Engineer: The target is a HEAT repeat protein from Pseudomonadota.

Target sequence: MIARGVPDELLYVPIVISMDPPDFQWSQAICISLASHPHVNVRGNAILGFGHLARTCRRIDAAAVVPLIAAALQDESAYVRGHADDAAGDLLHYLDVRVPGHES

Starting binder: MSEKEKFLVKEIAKLLMQLLKESDKNGGKGAEKIVRKGLENIRKVLKEEDPNITEEQMKKIIIEAFYEVIAEYLAKEQ

Analyst: All structures and outcomes here are computed predictions, unverified by measurement.

Engineer: Binder F66, in helix 3, rests against target V16, I17 and W26. Does F66A make a weaker binder?

Analyst: Yes, far weaker by prediction, with no reliable bound pose. Alanine probably leaves this hydrophobic patch uncovered.

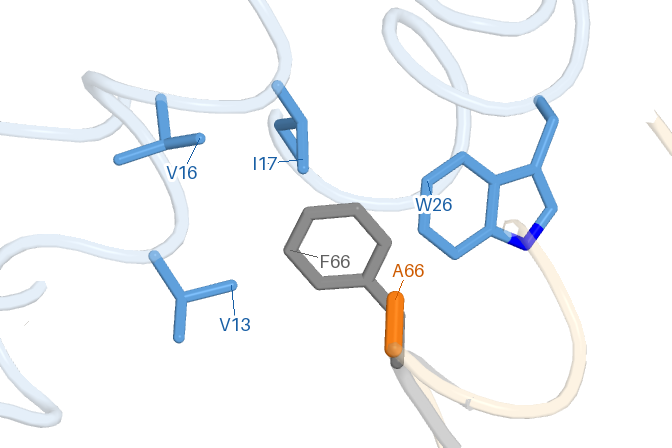
F66A on the earlier pose, with the old side chain gray, the new orange, and target V13, V16, I17 and W26 blue. These views use one predicted model apiece and draw its polar contacts as dashes; the text counts only contacts that most of the models share.

Engineer: Nearby I63 touches target P22 and W26. Does I63L leave binding intact?

Analyst: No, it impairs predicted binding, and the pose becomes uncertain. Leucine is the same size but branches differently, so shape seems to matter.

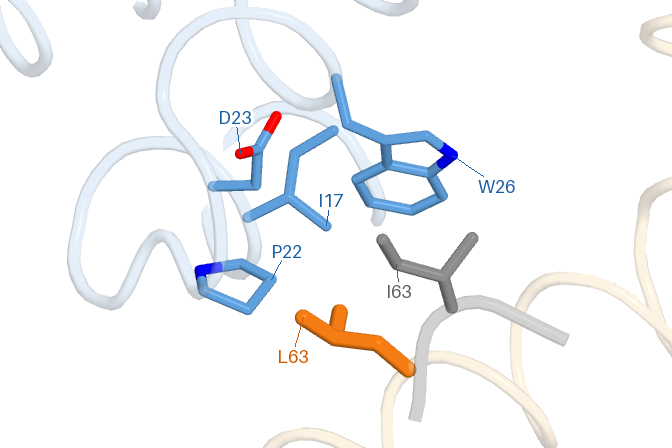
I63L beside target P22 and W26.

Engineer: In binder helix 1, L20 meets target Y12, V13 and V16. Summarise the consequence of L20F.

Analyst: Essentially unaltered binding is expected. Phenylalanine adds target E9, while binder A31 loses target M19, perhaps an even trade. The starting sequence remains the working design.

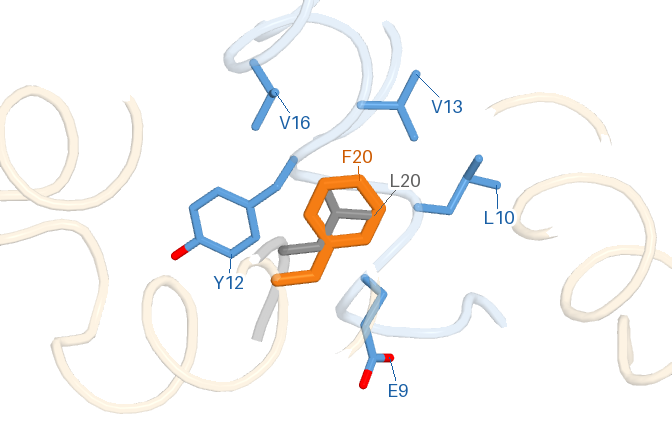
L20F among target E9, Y12, V13 and V16.

Engineer: I70, in binder helix 3, contacts target V13. How does I70A look?

Analyst: Poor: modelled binding deteriorates sharply, and no dependable pose emerges. Alanine is probably too short to reach the valine.

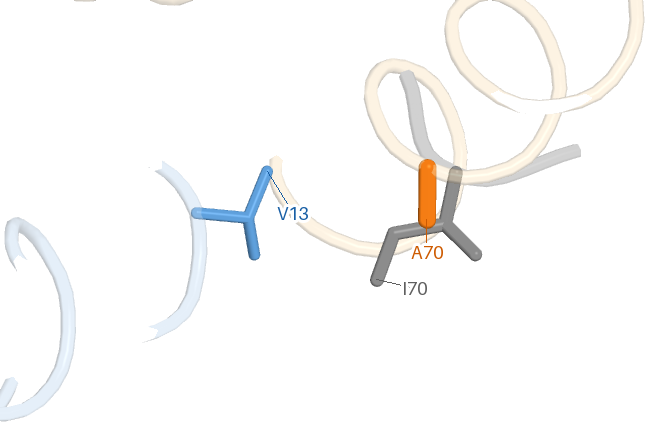
I70A on the earlier pose, with target V13.

Engineer: L39, in binder helix 2, lies against target D20. Does L39Y weaken binding?

Analyst: It is predicted to be far stronger, in fact. Tyrosine keeps D20, touches target V16 and hydrogen-bonds to that residue's backbone, a plausible anchor. The pose shifts, bringing binder L16 and M17 onto the target while L20 loses some packing. L39Y enters the working design.

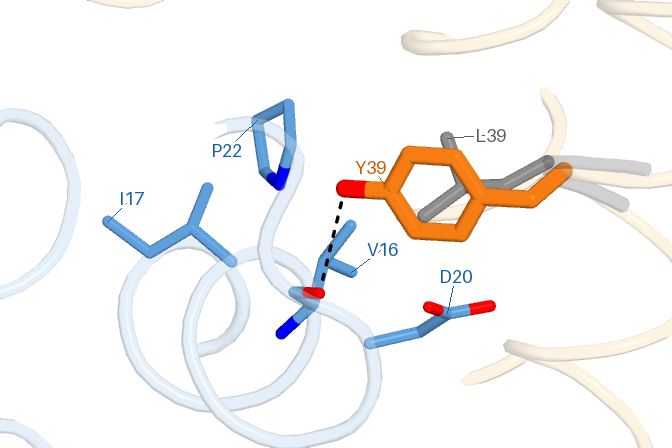
L39Y near target V16, D20 and P22.

Engineer: D24, in binder helix 1, now hydrogen-bonds to target Y12. Does D24K preserve binding?

Analyst: No, computed binding declines. Lysine forms a salt bridge with target D8, but the hydrogen bond disappears and a shifted pose costs binder L16 and M17 contacts. Those losses may outweigh the charge pairing.

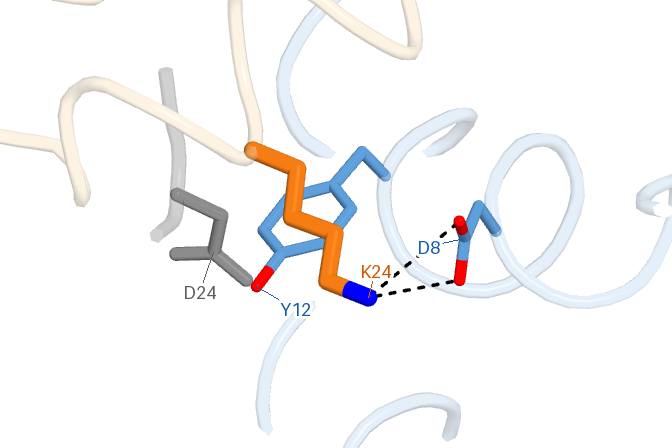
D24K with target D8 and Y12, the old binder laid onto the new pose.

Engineer: With binder D24 still on target Y12, and I63 on target P22 and W26, sum up D24W plus I63Y.

Analyst: Greatly reduced binding is predicted, without a trustworthy pose. The rings may crowd the interface, though neither can be blamed alone.

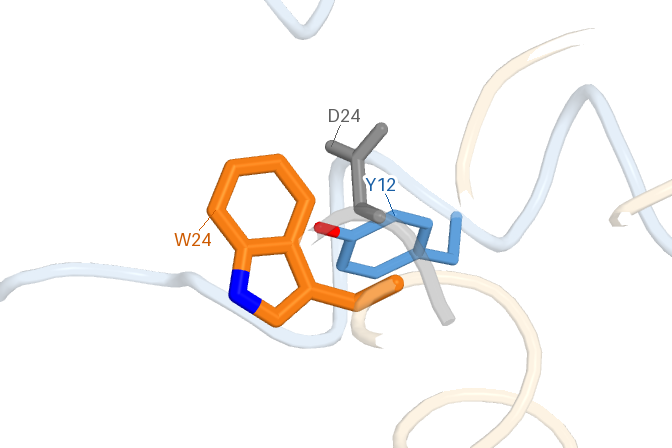
D24W on the earlier pose, beside target Y12.

Engineer: Binder M17, in helix 1, contacts target E9, Y12, V13 and V16, while K76, in helix 3, grazes target G5. How does M17F with K76H look?

Analyst: Much worse for modelled binding, with no clear placement. A rigid ring may not fit where flexible methionine does, but K76H could contribute.

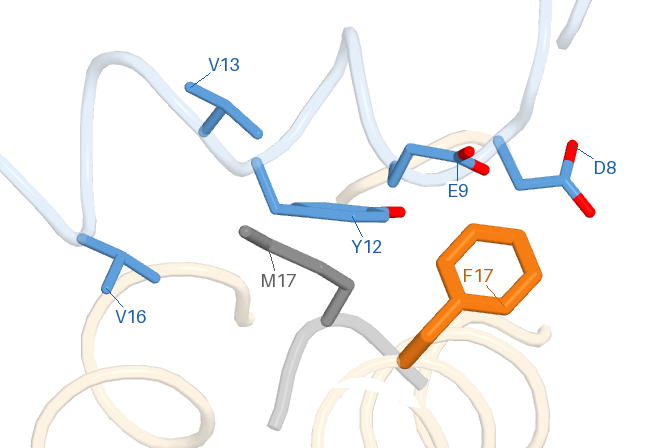
M17F among target E9, Y12, V13 and V16.

Engineer: Y73, in binder helix 3, covers target E9, L10 and V13. Is Y73N a weaker binder?

Analyst: Yes, it is expected to be much weaker. Asparagine touches only target P7 and is probably too small and polar for this surface.

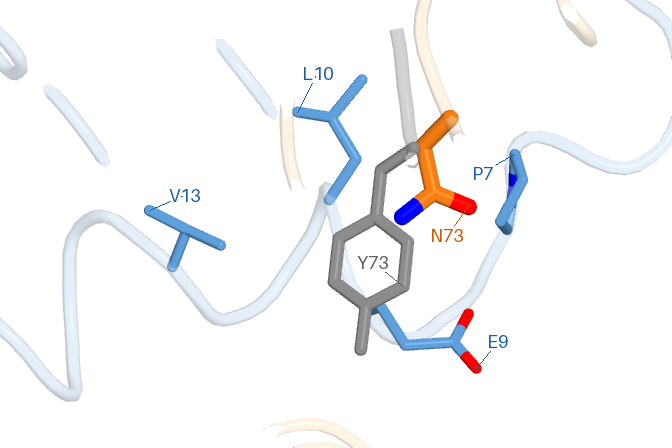
Y73N with target P7, E9, L10 and V13.

Engineer: Does Y73L, replacing that same tyrosine, leave binding intact?

Analyst: Yes, and predicted binding improves. Leucine meets target P7, E9 and L10, while binder A31 and E77 pick up target M19 and L10 respectively. The position apparently needs hydrophobic bulk but no ring. Y73L joins the working design.

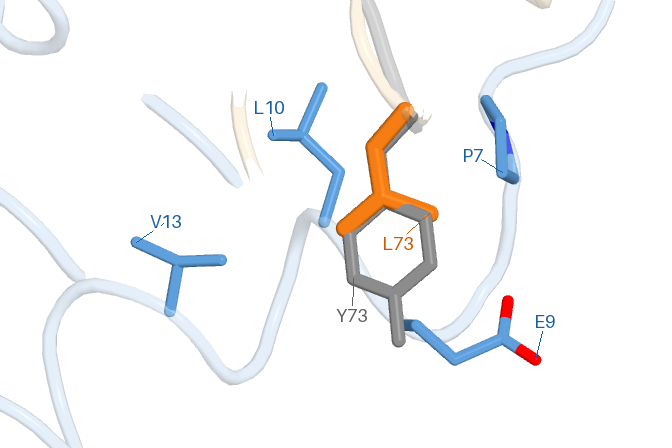
Y73L with target P7, E9, L10 and V13.

Engineer: Binder L20 now touches only target Y12. What is the consequence of L20Y?

Analyst: Reduced binding, as modelled. Tyrosine reaches target D8 and L11 as well, but binder D24 loses its hydrogen bond to Y12, and binder A31 leaves target M19. Accommodating the ring may disturb more useful contacts.

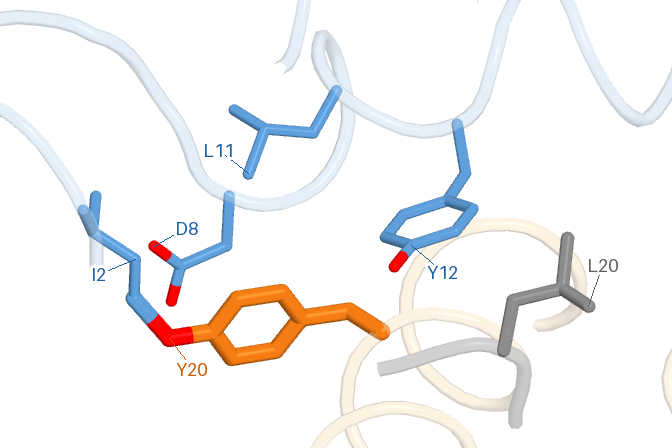
L20Y with target D8, L11 and Y12, the old binder laid onto the new pose.

Engineer: Binder L20 and K21 both touch target Y12, and K21 forms a salt bridge with target D8. How does L20P with K21R look?

Analyst: Poor, with a large predicted loss. Proline keeps Y12, but arginine finds no stable partner, and neighbouring contacts rearrange. Proline may distort helix 1, although the two effects cannot be separated.

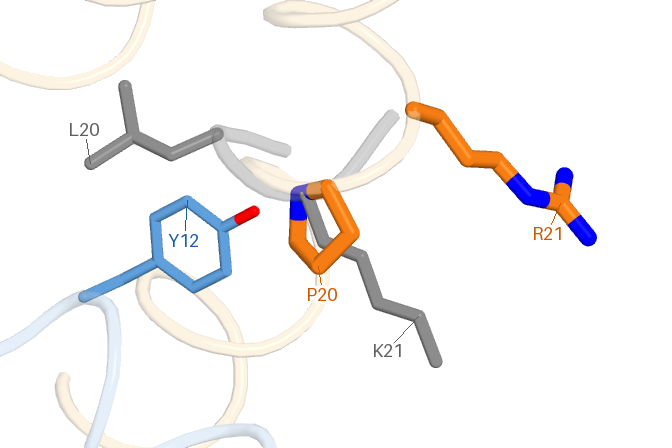
L20P and K21R near target Y12, the old binder laid onto the new pose.

Engineer: Binder K21 pairs with target D8, and E32, in helix 2, with target R55. Does K21E plus E32T weaken binding?

Analyst: Yes, computed binding is far weaker. Both salt bridges vanish, threonine only brushes target M19, and the pose shifts. Target D8 and E9 may also repel the new glutamate, but each mutation's share is unknown.

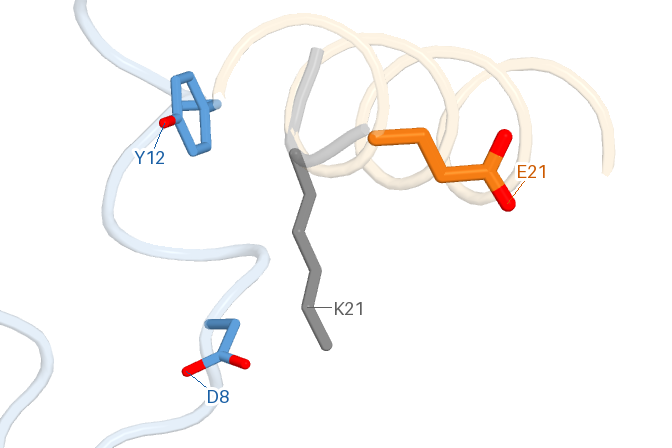
K21E beside target D8 and Y12.

Engineer: Binder I63 now sits against target P22, D23 and W26. Does binding hold up with I63A?

Analyst: No, it is predicted to fall steeply. Alanine retains only W26, which binder Y67 and I70 stop packing against. Isoleucine seems to support the whole cluster.

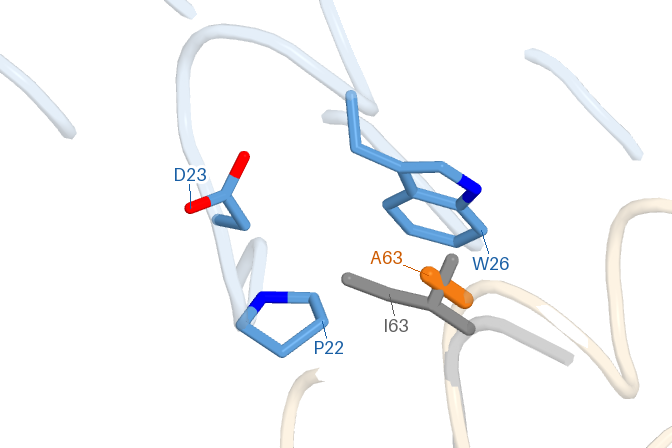
I63A with target P22, D23 and W26.

Engineer: L74, in binder helix 3, touches target L10. Summarise the effect of L74G.

Analyst: Lower expected affinity. Glycine makes no lasting contact, and its flexibility may also loosen the helix.

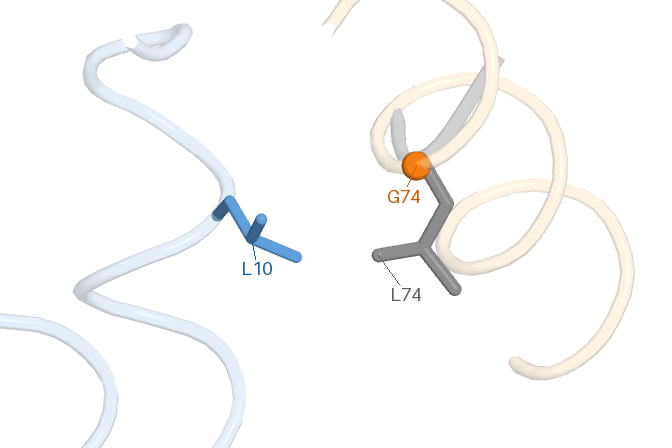
L74G beside target L10.

Engineer: Binder Y39 hydrogen-bonds to the backbone of target V16 and touches D20 and P22, while binder F66 covers target V16, I17 and W26. How does Y39W with F66I look?

Analyst: Modelled binding deteriorates greatly. Tryptophan keeps the hydrogen bond but loses P22, and isoleucine loses V16. Moving bulk from 66 to 39 may fit poorly, though either mutation could be responsible.

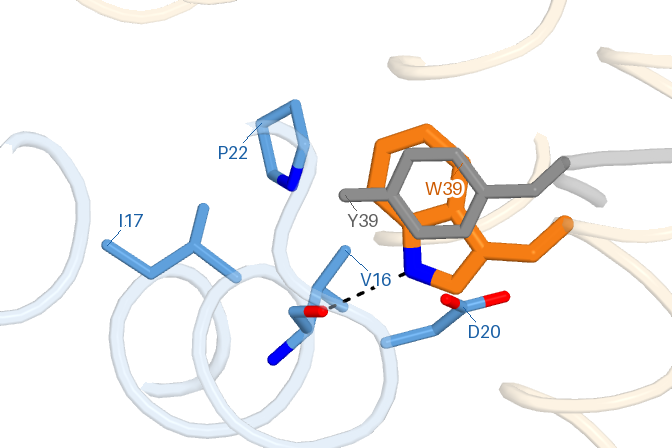
Y39W near target V16, D20 and P22.

Engineer: Starting from those same residues and contacts, does Y39M with F66W make a weaker binder?

Analyst: Stronger, in fact, by prediction. Methionine touches only target D20, giving up the hydrogen bond, while tryptophan spans target V13, V16, I17 and W26. Helix 1 contacts also rearrange. A broader ring may suit a slimmer neighbour, but the credit belongs to the pair, and both enter the working design.

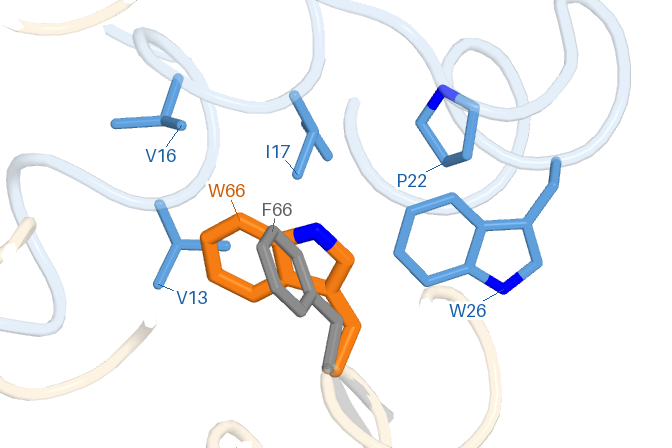
F66W among target V13, V16, I17 and W26.

Engineer: E77, in the binder's terminal loop, touches target L10 and hydrogen-bonds to target H37. Does E77S leave binding intact?

Analyst: Yes, predicted binding is essentially untouched. Serine contacts target V6 instead, suggesting that the glutamate's interactions are replaceable. The working design keeps E77.

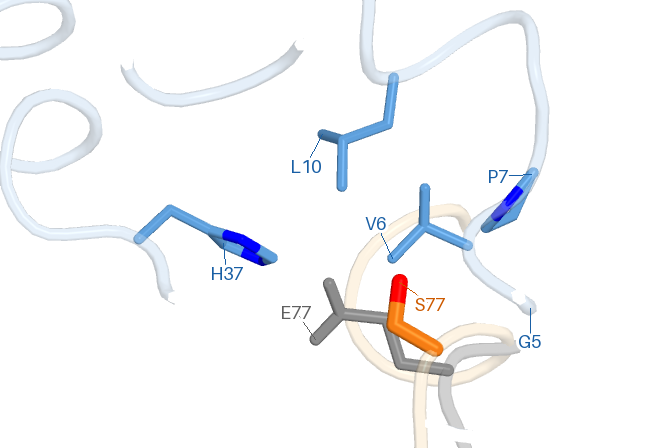
E77S with target V6, L10 and H37.

Engineer: Which candidate ranks best overall?

Analyst: The one differing from the start by L39M, F66W and Y73L. It is predicted to bind far better, with a confidently modelled interface.

Final sequence: MSEKEKFLVKEIAKLLMQLLKESDKNGGKGAEKIVRKGMENIRKVLKEEDPNITEEQMKKIIIEAWYEVIAELLAKEQ

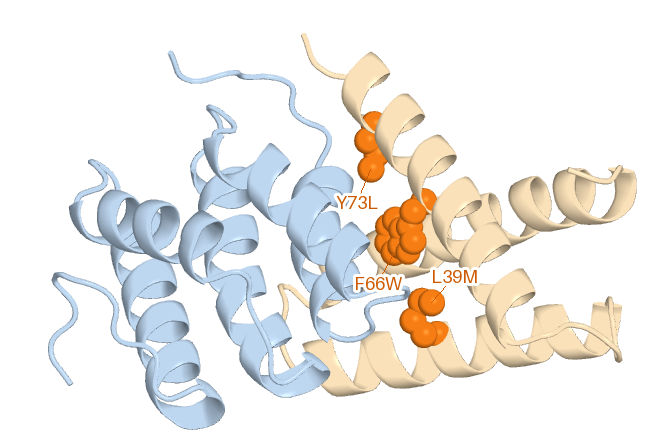
The final complex, with the target pale blue, the binder pale orange, and side chains that differ from the start as orange spheres.

Engineer: What does this target want from a binder?

Analyst: The predictions favor a hydrophobic face on binder helix 3. That means a large aromatic at 66 over target V13, V16, I17 and W26, isoleucine at 63 against target P22 and W26, and isoleucine at 70 against target V13, W26 and I30. Leucines at 73 and 74 cover target L10. At binder position 39, tyrosine does well alongside F66, and methionine alongside W66.

Around that core, the best candidate keeps binder M17, L20, K21 and D24 along target D8 to V13. Binder E32, R43 and K59 form salt bridges with target R55, D20 and D23 respectively, though no candidate isolates their value.

The predictions argue against shrinking the core side chains, changing the branching at 63, or placing asparagine at 73, tyrosine at 20 or lysine at 24. Paired mutations also cast suspicion on proline in helix 1 and an acid at 21. An added contact seems to help only when it outweighs those it displaces.